# A nanobody against a bacterial proteic killer suppression protein

The target was a bacterial proteic killer suppression protein: MIKSFRDRRTAAIARGTPSRKLPRDIQRTALKKLRQLEAATNLDDLRIPPGNRLEALRGNREGQHSIRINSQWRICFRFHDGDAHDVEIVDYH

The starting nanobody, numbered sequentially along its chain, was: EVKLVESGGGLVQPGGSLRLSCAASGFGFRIEYMAWYRQTPGKQRDLVADIDSDGNTKYGDSVKGRFTISRDNTKNTVYLQMNSLKPEDTAVYYCTALWVGLDDPGRLYLSWGQGTQVTVSS

Modelled complex:
Amino acid sequence: MIKSFRDRRTAAIARGTPSRKLPRDIQRTALKKLRQLEAATNLDDLRIPPGNRLEALRGNREGQHSIRINSQWRICFRFHDGDAHDVEIVDYH
Amino acid sequence: EVKLVESGGGLVQPGGSLRLSCAASGFGFRIEYMAWYRQTPGKQRDLVADIDSDGNTKYGDSVKGRFTISRDNTKNTVYLQMNSLKPEDTAVYYCTALWVGLDDPGRLYLSWGQGTQVTVSS
């Protein structure tokens, strides 16, 4: 389950509300990915579909993981005890 | 940490009414958003109604005109008045809240209640 969001724009997308702070063309896909993250009970659930490209992050995001929305945008999060924390839609390039 | 407690569920005849309550309790928090979802076995959770901190509301199409969400900010409580109940309204009703800690308002937390059963049976 998702337990927290890093910012309000991510929380808005997760509840199905459009956000003016994000490109309109990613918001439907972002919501779909956030619903997958909500349903996940372990990290390996997120390896399917393979387009998620589940990745452990490094550097200043050490301890986080990401799944892709598209080639530029990702959902970053911390995952422990079956729950997702600090969920954030990030411009990752 | 915020704990959500639902109440007011039960068994009711078609055409009847119920009022659900969800009280948020904890220390050092502010509620940004509250909602009611419902779930029947084998189906995903559906939005029933939500209400934001400004009092703006949204309803699922199947309940529009029959259900009313309201909020008492002084009690951190949300209500769902359910009128003209139908057998298809039978479900577990979950309260959810999006909240912030007063000492860290940048991070938003999502809490779910344990659910309350509503059964509409002839």

Every structure and outcome described here came from computational prediction, and none was measured in an experiment.

## The target's N-terminal segment and R15

The first design combined the nanobody mutations Y33L and L110F and was predicted to leave binding about the same. In CDR1, leucine lay against target R15 as tyrosine had. In CDR3, F110 kept the backbone hydrogen bond and packing with target K3 but lost the packing against target F5. The starting sequence remained the working design.

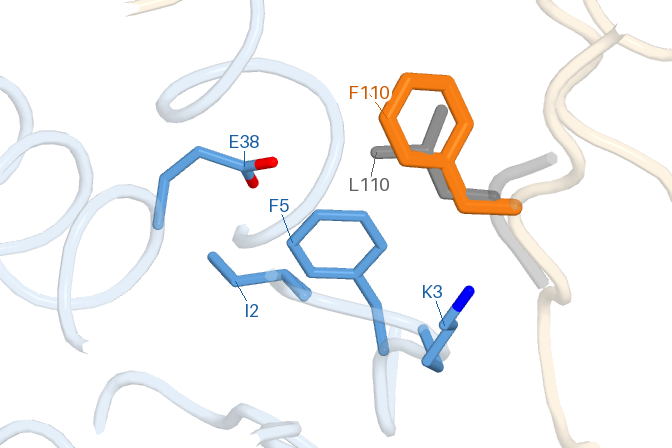
L110F beside target I2, K3, F5 and E38, with the old side chain in gray, the new one in orange and target residues in blue. Dashes in these pictures mark polar contacts in a single prediction; only those that persist from model to model count as bonds in the text.

Y33T with S53R was predicted to strengthen binding, and this became the working design. T33 still rested against target R15, while position 53 in CDR2 made no lasting contact before or after. Binder K58 gained a hydrogen bond to the backbone of target G16, suggesting an indirect benefit that could not be assigned to either mutation.

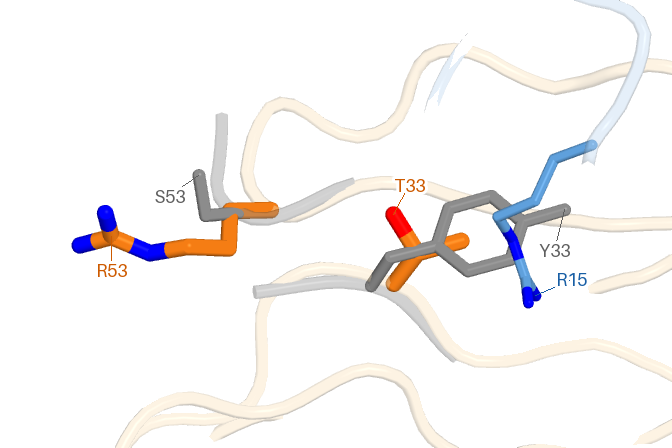
Y33T and S53R, shown with target R15.

With M34Y and Y109E, the modelled interface deteriorated. Position 34 lost a glancing contact with target R15, and E109 only brushed target K3 and S4, whereas tyrosine had packed against S4. Binder K58 also lost its bond to target G16. Removing the aromatic ring was one plausible cost.

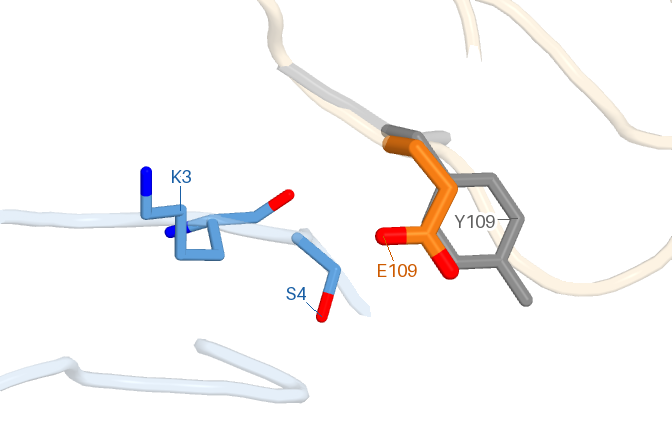
Y109E beside target K3 and S4.

A35D and L110Y together were expected to reduce affinity. D35 turned a marginal contact with target R15 into a salt bridge, binder D50 formed another to the same arginine, and Y110 preserved leucine's contacts with target K3 and F5. Binder K58 lost its bond to target G16, but otherwise the contacts offered little explanation.

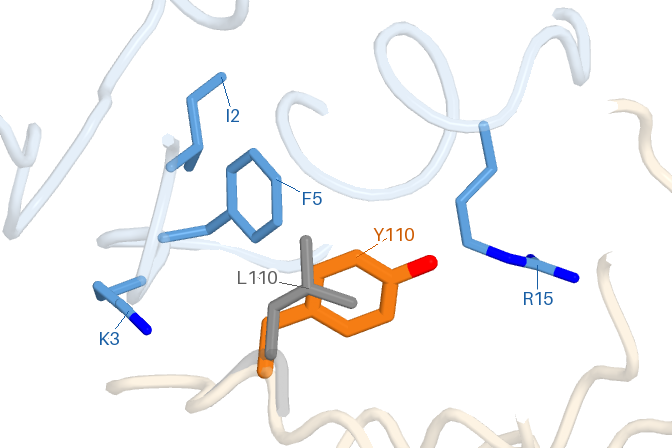
L110Y with target I2, K3, F5 and R15.

## CDR3 near target R6 and D86

G106L was predicted to be harmful. Glycine had grazed target R6 and D7, leucine grazed only R6, and binder D50 gained a salt bridge to target R15. Glycine permits backbone angles that leucine disfavors, so the cost may have lain in the shape of the loop.

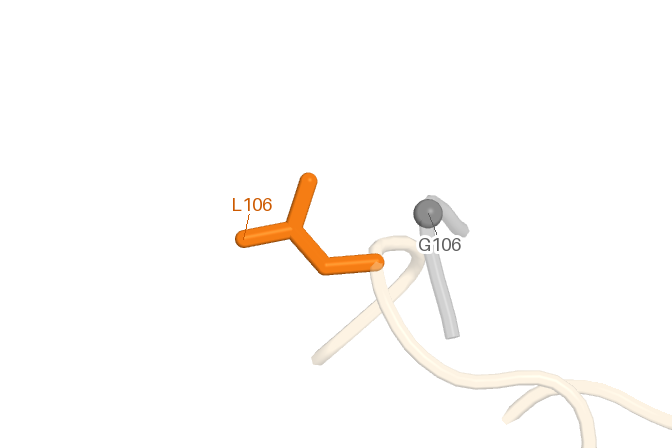
G106L, with no target residue near enough to be drawn.

The design carrying L98V and R107S was predicted to bind far worse. L98 had packed against target F5 and A11, and R107 had formed a salt bridge with target D86. The mutant could not be placed reliably on the target, so its contacts were unknown. Shortening both side chains may have removed two anchors at once.

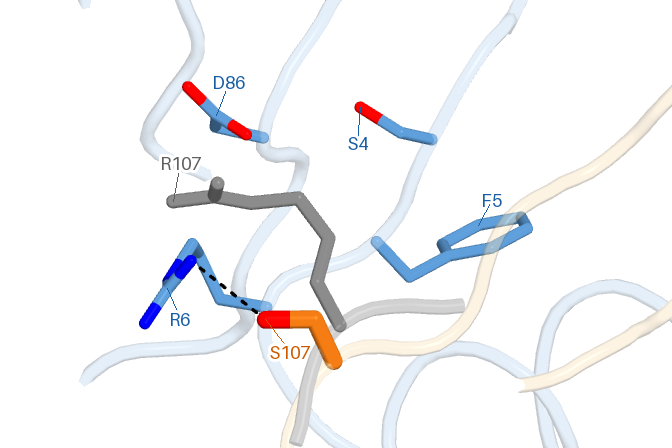
R107S with target S4, F5, R6 and D86.

## Around target G16 and R8

K58S was predicted to weaken binding. Lysine had donated a hydrogen bond to the backbone of target G16, whereas serine, probably too short to reach, made no stable contact. New packing between binder E32 and target R8 evidently did not compensate.

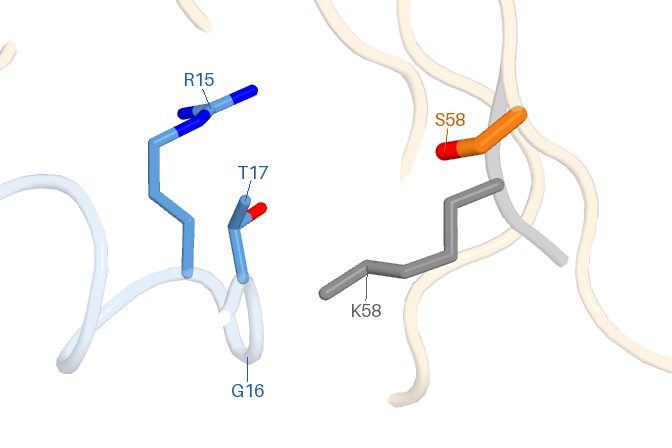
K58S with target R15, G16 and T17.

Pairing R30Y with V100W was expected to reduce affinity. Y30 removed a positive charge from near target R8, and W100 packed against that arginine, which valine had scarcely reached. Elsewhere, however, binder K58 lost its bond to target G16 and binder L110 its packing against target F5. The bulky tryptophan may have shifted the nanobody.

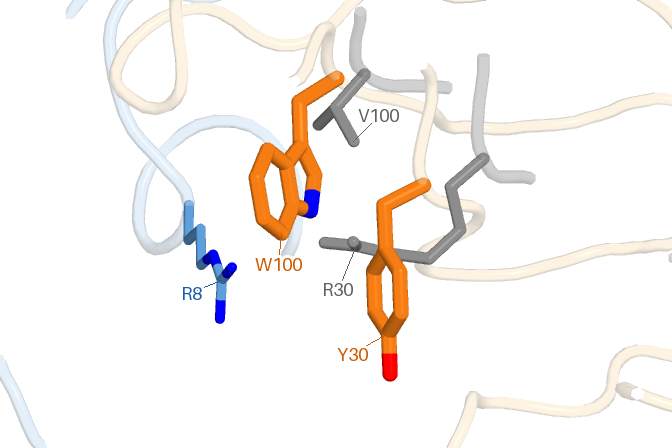
V100W and R30Y, shown with target R8.

D54G was predicted to be harmless but brought no gain, and it was not kept. Neither residue at this CDR2 position engaged the target consistently, which probably explained the tolerance.

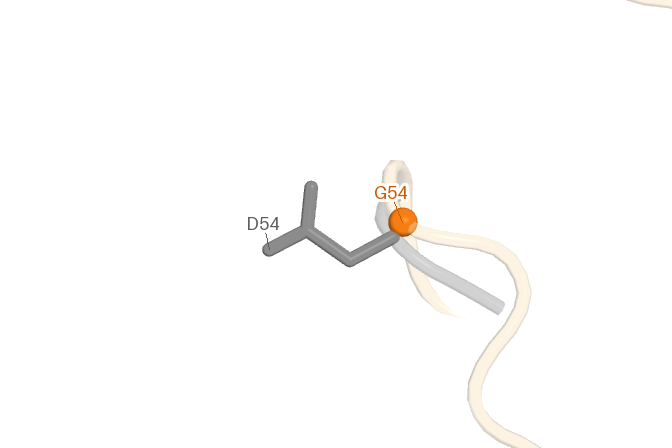
D54G, with no target residue within drawing distance.

## CDR3 against target K3 and F5

L110R left predicted binding essentially unchanged and was not carried forward. Arginine retained the backbone bond to target K3 and the packing against target F5, and it added a salt bridge to target E38. Binder D50 also paired with target R15. Losses may have offset these gains: binder L98 no longer packed against target A11, and binder K58 gave up target G16 and sat near the positive charge of R15.

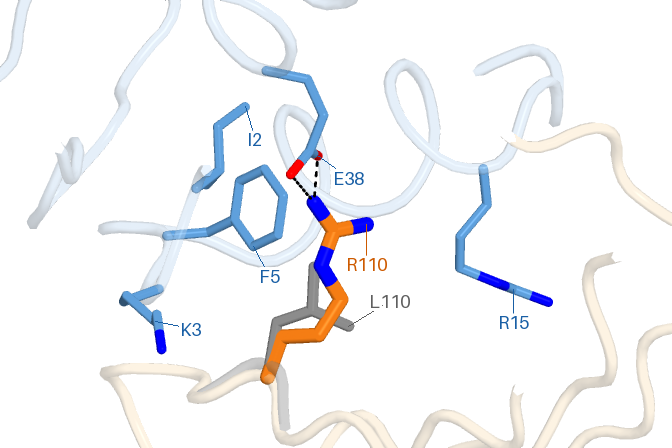
L110R with target I2, K3, F5, R15 and E38.

L110V was predicted to strengthen binding greatly and joined the working design. Valine kept the backbone bond and packed against both target K3 and F5, where leucine in the preceding working design had packed only against F5. Its β-branched side chain favors an extended backbone, which may have suited the strand-like pairing with the target. Binder D50 gained its bridge to target R15 and binder K58 lost its bond to target G16, but both shifts had also occurred in designs that did not improve.

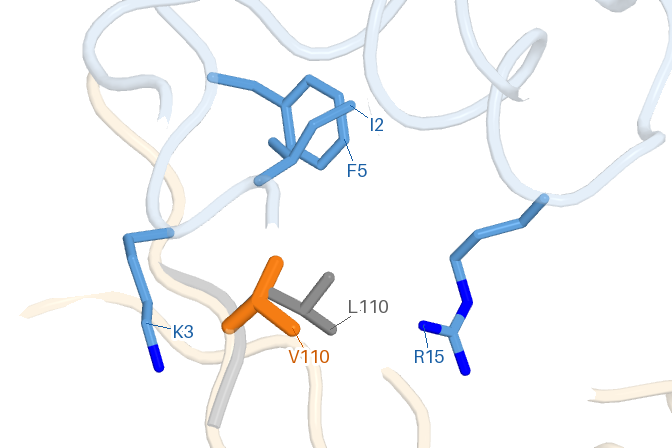
L110V with target I2, K3, F5 and R15.

## The target arginines R8 and R15

K58R with V100E was expected to enhance affinity, and both mutations entered the working design. K58 had by then formed hydrogen bonds to target T17 and the backbone of target R15. R58 kept only the latter and lay near the like charge of R15. E100 replaced a faint contact with target R8 by a salt bridge, while binder L108 lost its packing against target D7. The new charge pair was the likelier source of the gain, although neither mutation was tested alone.

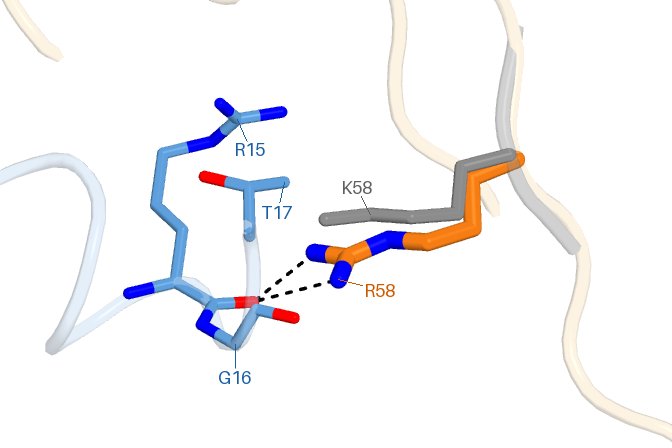
K58R beside target R15, G16 and T17.

## CDR3 along target S4 to A11

R107Q and Y109S made the modelled interface deteriorate sharply. R107 had packed against target R6 and D86 and formed a salt bridge with D86, whereas glutamine offered only a hydrogen bond to that aspartate. S109 merely skimmed target K3 and S4, giving up tyrosine's packing against S4. Either loss could have contributed.

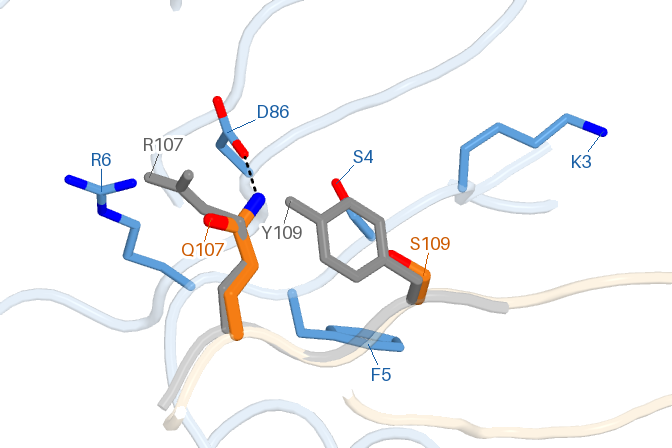
R107Q and Y109S with target K3, S4, F5, R6 and D86.

T33Q with L108F was predicted to be neutral, and the working design stayed as it was. Q33 added a hydrogen bond to its packing against target R15, and binder T96 also bonded to R15. F108 kept the backbone bond to target F5 and extended its packing from target R8 to D7 and A11. The contacts did not reveal why these additions brought no benefit.

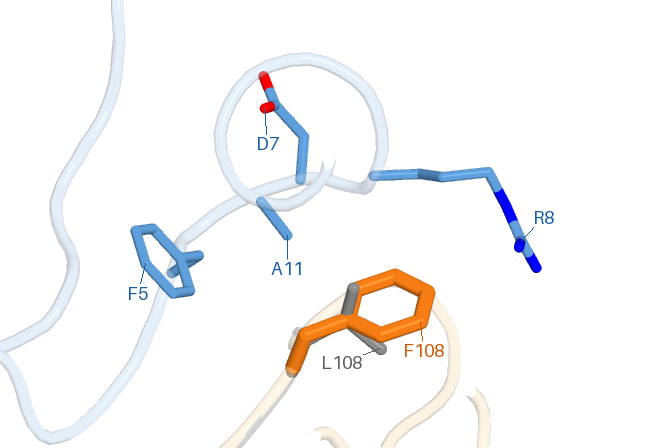
L108F beside target F5, D7, R8 and A11.

The design with L98I and G106P was predicted to bind worse. Isoleucine lay against target R15 instead of the nonpolar F5 and A11. Proline grazed only target R6, where glycine had also brushed D7 and R8. Lost hydrophobic packing and a stiffened loop were both plausible causes.

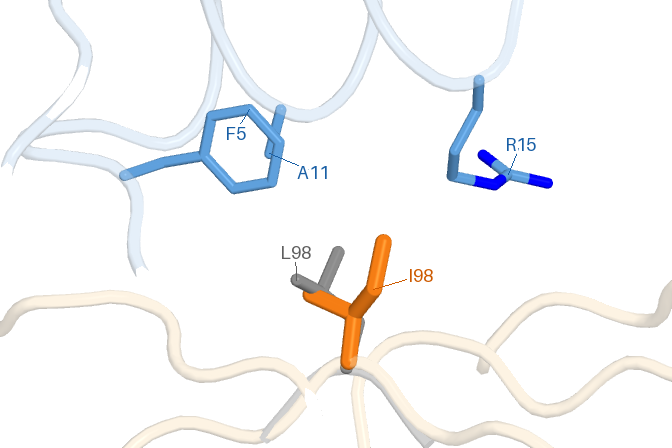
L98I with target F5, A11 and R15.

R107G was expected to reduce affinity severely. The salt bridge to target D86 and the packing against target R6 and D86 disappeared, leaving a faint contact with target F5. This single mutation suggested that arginine's contributions far outweighed any repulsion from R6, though glycine may also have loosened the loop.

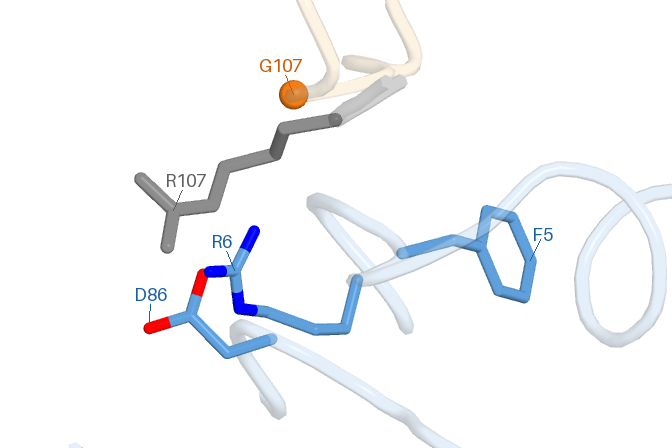
R107G with target F5, R6 and D86.

## Around target T17 and R8

R58K together with E100T was predicted to weaken binding. Lysine kept the bond to the backbone of target R15 and regained the one to target T17, but threonine lost the salt bridge to target R8. Binder Q44 gained a hydrogen bond to the backbone of target R35, and binder L108 again packed against target D7. The result was consistent with a benefit from glutamate at 100, although the two positions had again changed together.

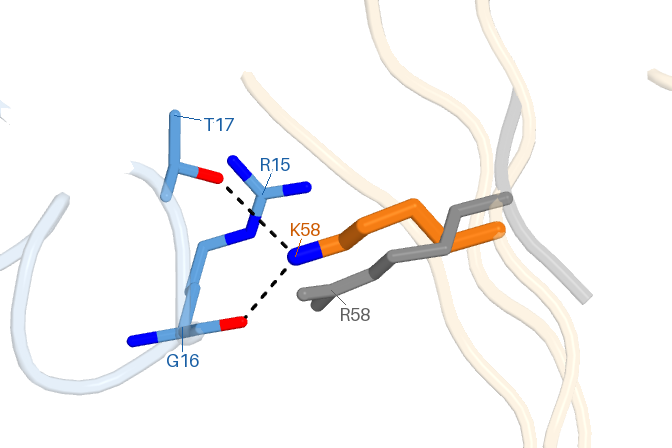
R58K beside target R15, G16 and T17.

## The interface as a whole

The best design carried Y33T, S53R, K58R, V100E and L110V: EVKLVESGGGLVQPGGSLRLSCAASGFGFRIETMAWYRQTPGKQRDLVADIDRDGNTRYGDSVKGRFTISRDNTKNTVYLQMNSLKPEDTAVYYCTALWEGLDDPGRLYVSWGQGTQVTVSS

It was predicted to bind far better than the starting nanobody, and its interface was modelled with confidence.

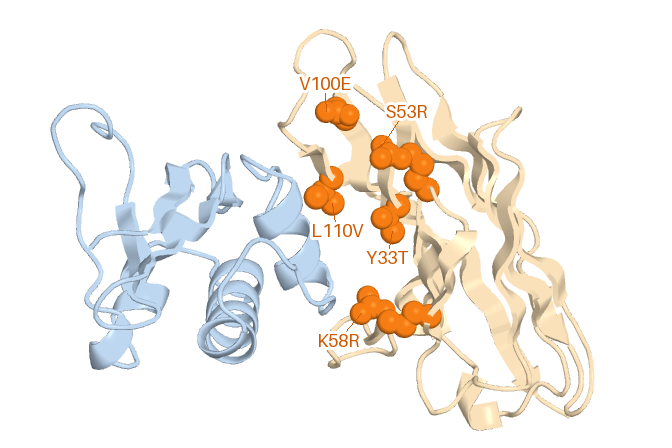
The whole final complex, with the target in pale blue, the binder in pale orange and side chains that differ from the start as orange spheres.

The predictions favored a CDR3 paired with the target's N-terminal segment, through backbone hydrogen bonds from binder positions 108 and 110 to target F5 and K3. Valine was the best residue tried at 110, and position 107 called for arginine's reach and charge opposite target D86. Evidence from paired mutations also supported leucine at 98 against target F5 and A11, tyrosine at 109 against target S4, and glutamate at 100 facing target R8.

Outside CDR3, the favored design set binder E32 and D50 against target R8 and R15, with a long hydrogen-bond donor at 58 reaching the target backbone around R15 and G16. The predictions disfavored trimming binder positions 58 or 107 to small residues, and every design that replaced binder G106 fared worse. Added bulk or extra salt bridges gave no dependable predicted gain, particularly when existing contacts were lost in exchange.